Substitutions in a nanobody against an acyl dehydratase

Target, an acyl dehydratase from Actinomycetes: MTLDTQTYAVTRADLVAYAEASGDHNPIHQDEDVARSVGLPGVIAHGMYTMALAARAVATWFPGAEVVSLGCKFTSPVVVPAEGAVDVVVAGEVKSSEDGLTTVALTVTSAGQKVLGMPKAVVRADG

Starting nanobody, numbered sequentially along the chain: QVQLQESGGGLVQAGGSLRLSCAASGSISFFDTLTWYRQAPGKQREWVATMLDDELDLYASSVEGRFTLSRDNAKNTVYLQMNSLKPEDTAVYYCNLLQGRDHYWGQGTQVTVSS

All structures and outcomes here are computed predictions, and none has been checked by experiment.

1. What does R to M at position 101, in the binder's CDR3, do? Prediction: the rank is about the same. R101 forms a salt bridge with target D31, whereas methionine lies against target P27 and V34. The nonpolar contact seems to offset the lost charge pair. The starting design remains the incumbent.

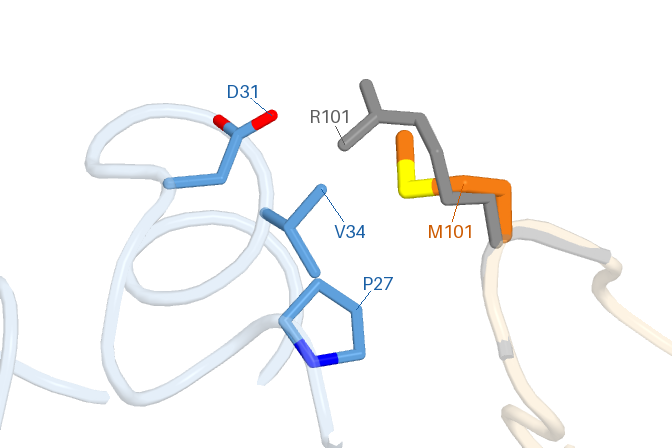
R to M at position 101 beside target P27, D31 and V34, with the old side chain gray, the new one orange and target residues blue. Throughout, dashed lines are the polar contacts of just the one model drawn; the discussion ignores those that don't recur across predictions.

2. How does T to I at position 33, in CDR1, compare? Prediction: it comes out level with the incumbent, which stays. Threonine hydrogen bonds to target N26 and touches target V38. Isoleucine keeps the V38 contact and trades the hydrogen bond for packing against target I28, apparently an even exchange.

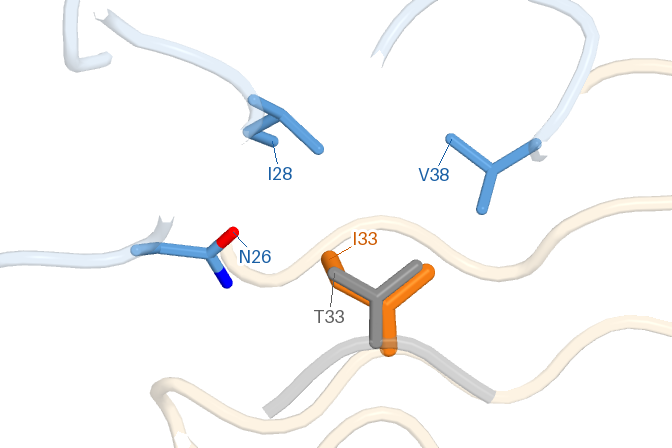
T to I at position 33, with target N26, I28 and V38.

3. What about T to K at position 33? Prediction: a large loss, so T33 is kept. The design cannot be placed reliably on the target, leaving no new contacts to compare. Since threonine and isoleucine both fit, a long, charged side chain may be hard to accommodate beside target V38.

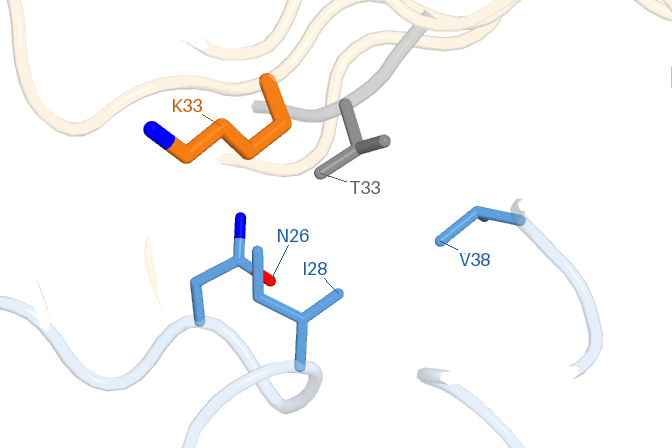
T to K at position 33, with target N26, I28 and V38.

4. What follows from F to K at position 31, in CDR1? Prediction: no real change, and the incumbent stands. F31 rests on target G23 and D24, while its backbone hydrogen bonds to target N26. Lysine preserves the D24 and N26 contacts and hydrogen bonds to the G23 backbone, suggesting that an aromatic ring is dispensable here.

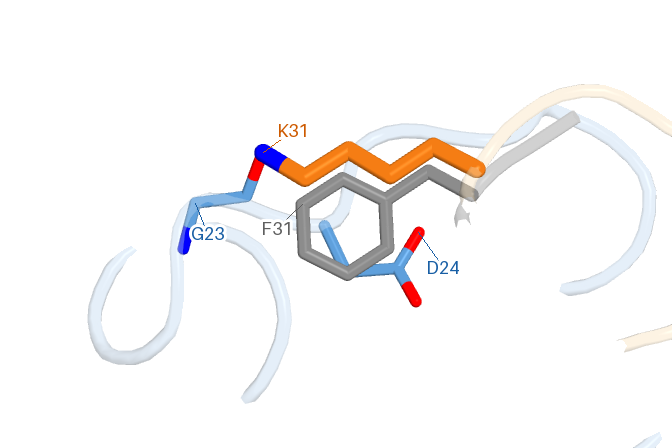
F to K at position 31, with target G23 and D24.

5. How does L to P at position 98, in CDR3, fare? Prediction: it ranks lower and is dropped. Leucine sits against target V34, while proline only grazes target P27. Binder F31 loses its contact with target D24 and its backbone bond to N26. Binder T33 shifts from target V38 to I28, and binder T35 takes up V38. Proline probably alters the base of the loop and the way the nanobody sits.

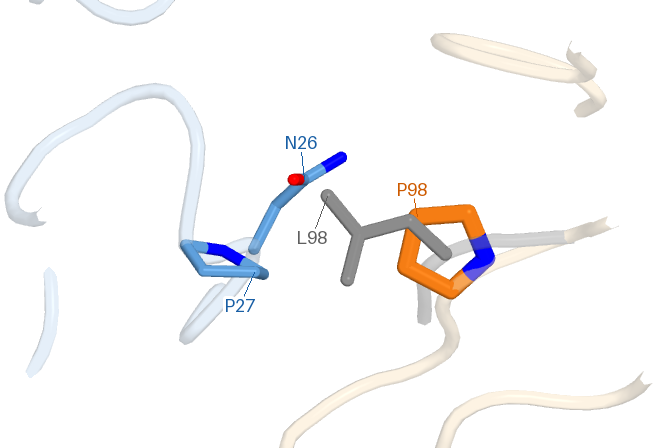
L to P at position 98, with target N26 and P27 and the old binder laid onto the new pose.

6. What is the effect of E to N at position 55, in CDR2? Prediction: neither gain nor loss, so E55 stays. Glutamate only brushes target K73 and F74, and asparagine just skims F74. With so little contact in this design, the charge seems to matter little.

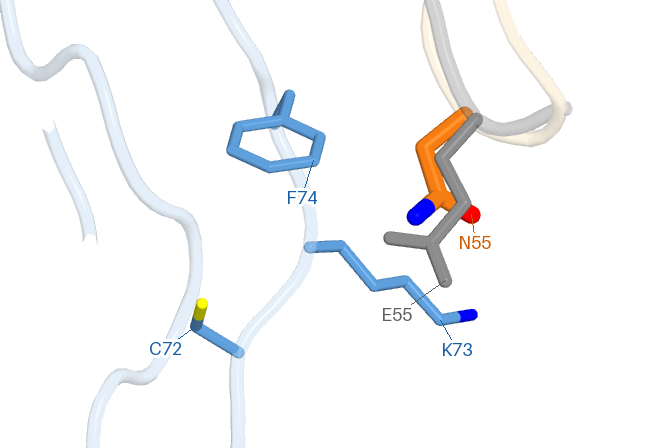
E to N at position 55, with target C72, K73 and F74.

7. What happens with R to Y at position 101? Prediction: the design comes out ahead and becomes the incumbent. The salt bridge to target D31 gives way to a hydrogen bond, and tyrosine lies against target P27, D31 and V34. It plausibly combines what arginine and methionine offer separately: a polar partner for the carboxylate and a surface to cover its nonpolar neighbours.

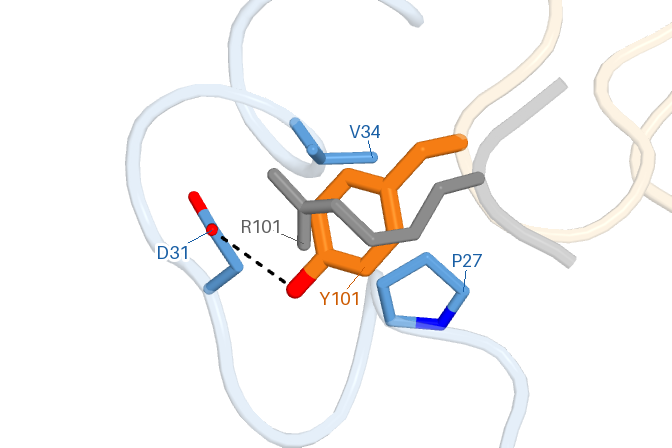
R to Y at position 101, with target P27, D31 and V34.

8. With Y101 in place, how does F to H at position 31 compare? Prediction: about equal, and F31 is retained. Histidine gives up the contact with target G23 but still touches target D24, now with a hydrogen bond as well. As with lysine, the backbone bond to target N26 survives, which may explain the tolerance.

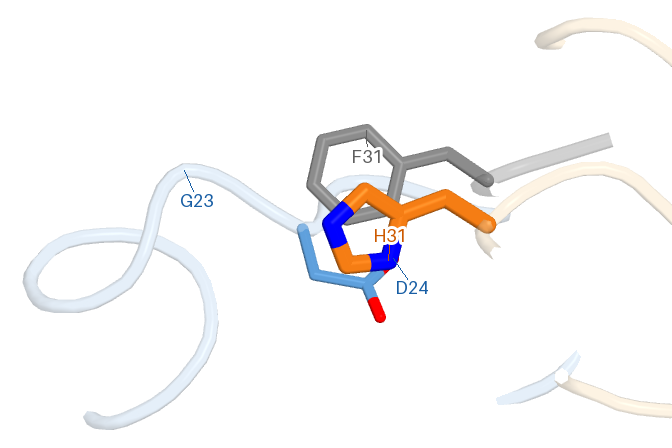
F to H at position 31, with target G23 and D24.

9. What does H to R at position 103, in CDR3, do? Prediction: a gain, and R103 joins Y101 in the incumbent. Histidine scarcely reaches target S37 and V38, whereas arginine hydrogen bonds to S37. Its longer side chain probably bridges the gap to this helical residue. Elsewhere, binder D54 comes into contact with target F74.

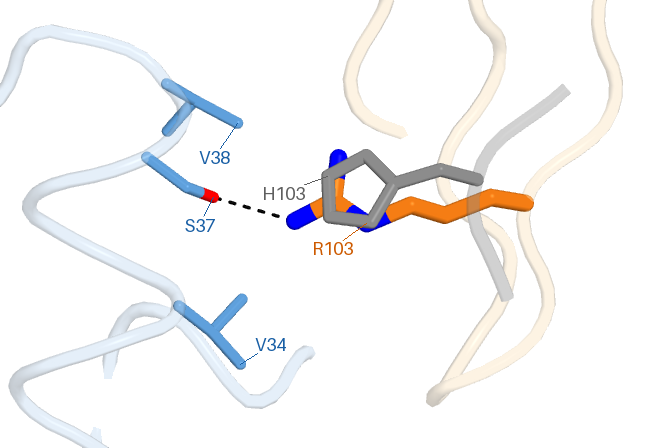
H to R at position 103, with target V34, S37 and V38.

10. How does L to P at position 58, in CDR2, fare? Prediction: it falls far behind, and L58 stays. Leucine makes a hydrophobic contact with target L40. The proline design has no dependable modelled pose, so the cause is uncertain. Proline may both remove that contact and distort the strand, since it lacks a backbone NH.

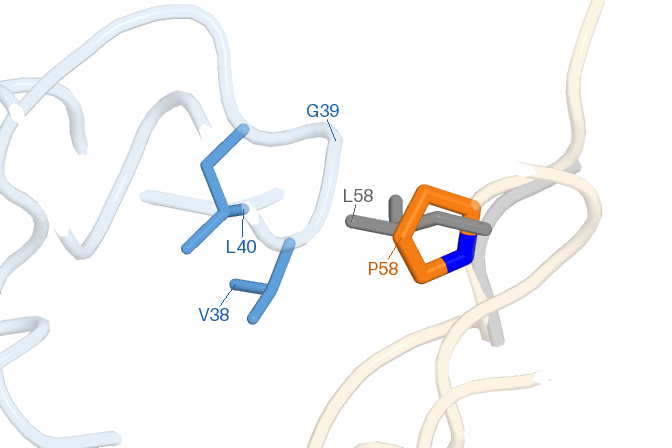
L to P at position 58, laid onto the earlier design's pose, with target V38, G39 and L40.

11. And L to P at position 56, also in CDR2? Prediction: this design ranks higher and takes over as the incumbent. Leucine lies along target F74, T75, S76 and P77, and proline keeps all but P77. Binder L52 now meets target I28, and binder D54 hydrogen bonds to the backbone of target M48, although it also nears the like charge of target D24. Proline may hold the loop in a shape that serves its neighbours.

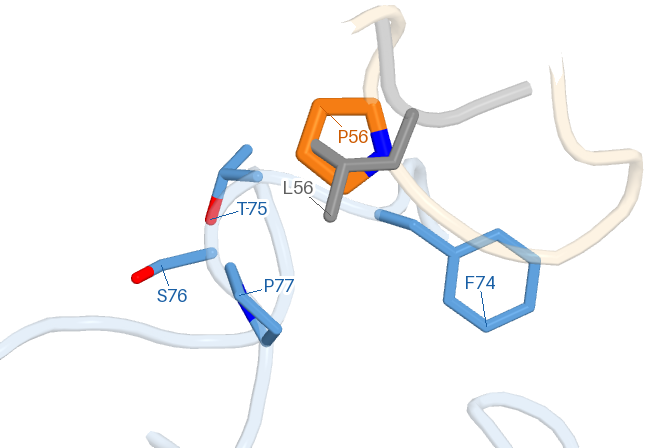
L to P at position 56, with target F74, T75, S76 and P77.

12. What comes of F to I at position 31? Prediction: the design is expected to bind worse and is set aside. Phenylalanine's contacts with target G23, D24 and N26 disappear, with nothing stable in their place. Binder L52 also loses target I28, and binder D54 loses its packing and hydrogen bond with target G47. Unlike phenylalanine, lysine and histidine, isoleucine branches next to the backbone, which may keep this loop from settling on the target.

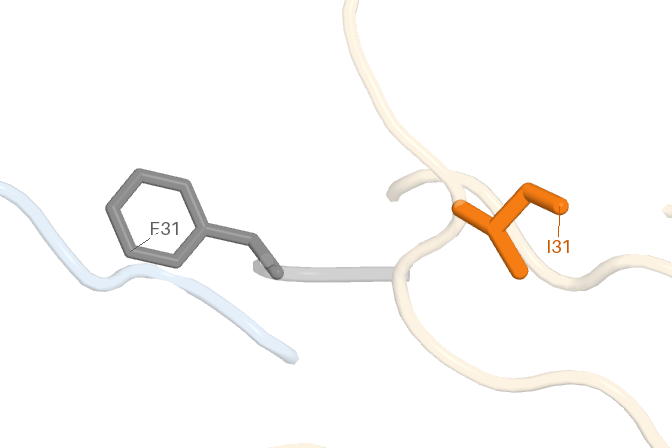
F to I at position 31, with the old binder laid onto the new pose.

13. What about F to H at position 30, in CDR1? Prediction: a loss, so the incumbent keeps F30. Phenylalanine leans on target M48, but histidine finds no lasting contact. Binder F31 loses its hold on target G23, D24 and N26, while binder D32 takes over the backbone bond to N26 and packs against it. The smaller, more polar ring probably suits methionine less well, letting the loop shift.

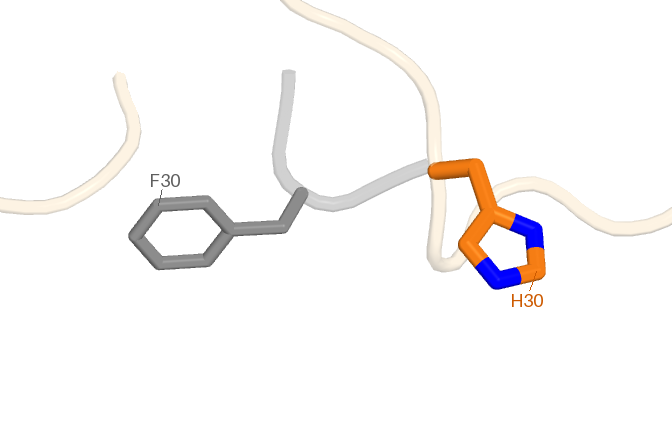
F to H at position 30, with the old binder laid onto the new pose.

14. How does D to W at position 53, in CDR2, compare? Prediction: the rank hardly moves, and D53 stays. Aspartate is at the edge of contact with target F74, while tryptophan hydrogen bonds to target D24 and rests on target M48. The contacts do not explain why no gain follows.

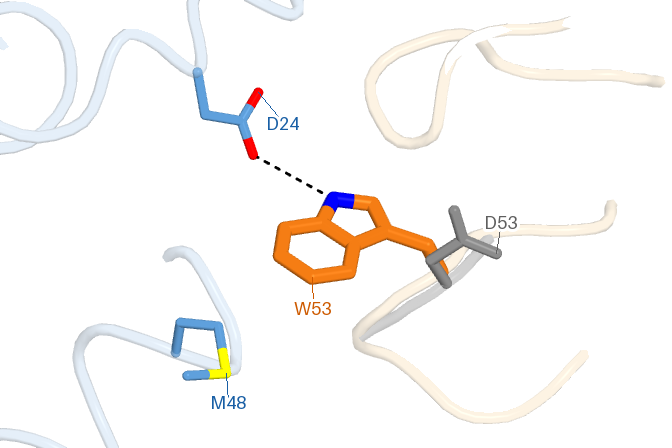
D to W at position 53, with target D24 and M48.

15. What is the effect of G to R at position 100, in CDR3? Prediction: roughly a tie, leaving the incumbent unchanged. Glycine only grazes target P27, and arginine lies against target H25. That contact may be too peripheral to count.

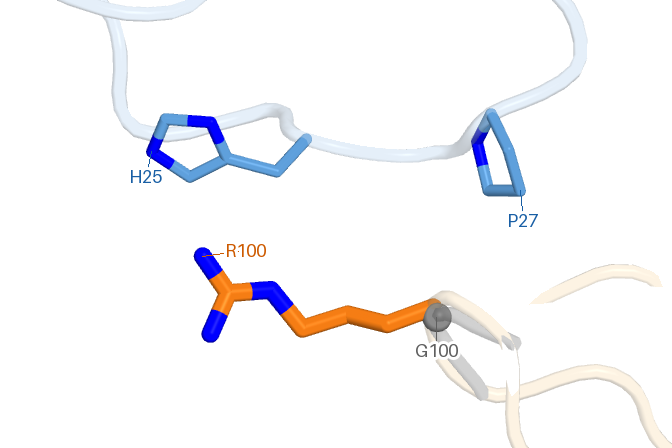
G to R at position 100, with target H25 and P27.

The best design overall carries L to P at position 56, R to Y at position 101 and H to R at position 103. It is predicted to bind far better than the starting nanobody, and its interface is modelled with confidence.

Final sequence: QVQLQESGGGLVQAGGSLRLSCAASGSISFFDTLTWYRQAPGKQREWVATMLDDEPDLYASSVEGRFTLSRDNAKNTVYLQMNSLKPEDTAVYYCNLLQGYDRYWGQGTQVTVSS

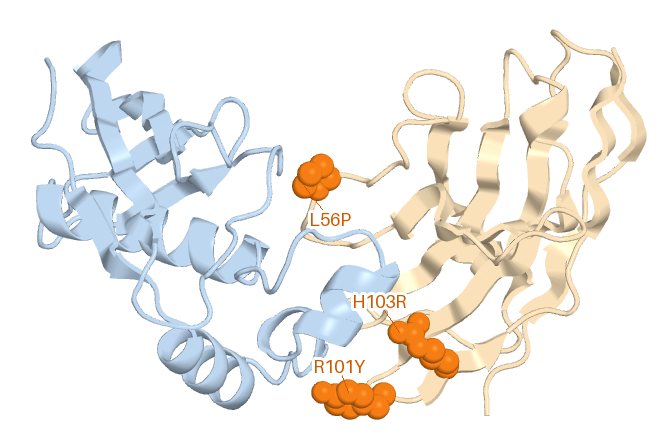
The final complex, with the target pale blue, the binder pale orange and the side chains that differ from the start as orange spheres.

Against this target, the predictions favor a CDR3 that combines packing with hydrogen bonding. Tyrosine suits position 101, where it covers target P27 and V34 and bonds to D31, and arginine at 103 has the length to reach target S37. In CDR2, they favor proline at 56 against target F74 to S76, and leucine at 58 against target L40. In CDR1, phenylalanine is preferred to histidine at 30, beside target M48. Position 31 accepts phenylalanine, lysine or histidine, all of which preserve the backbone bond to target N26, while 33 accepts the compact, uncharged threonine or isoleucine.

The modelled interface also draws on hydrogen bonds to the target's backbone: binder Y37, W47 and T50 engage the target's S37 and V38 stretch, and binder D54 and E55 its G47 and M48 stretch. Of these binder positions, only 55 is varied, in a design where it makes little contact, so their preferences remain open.

The predictions argue most strongly against lysine at binder position 33 and proline at 58, and also against proline at 98, isoleucine at 31 and histidine at 30. Proline has to be judged site by site, and extra contacts alone, as at 53 and 100, do not ensure a predicted gain.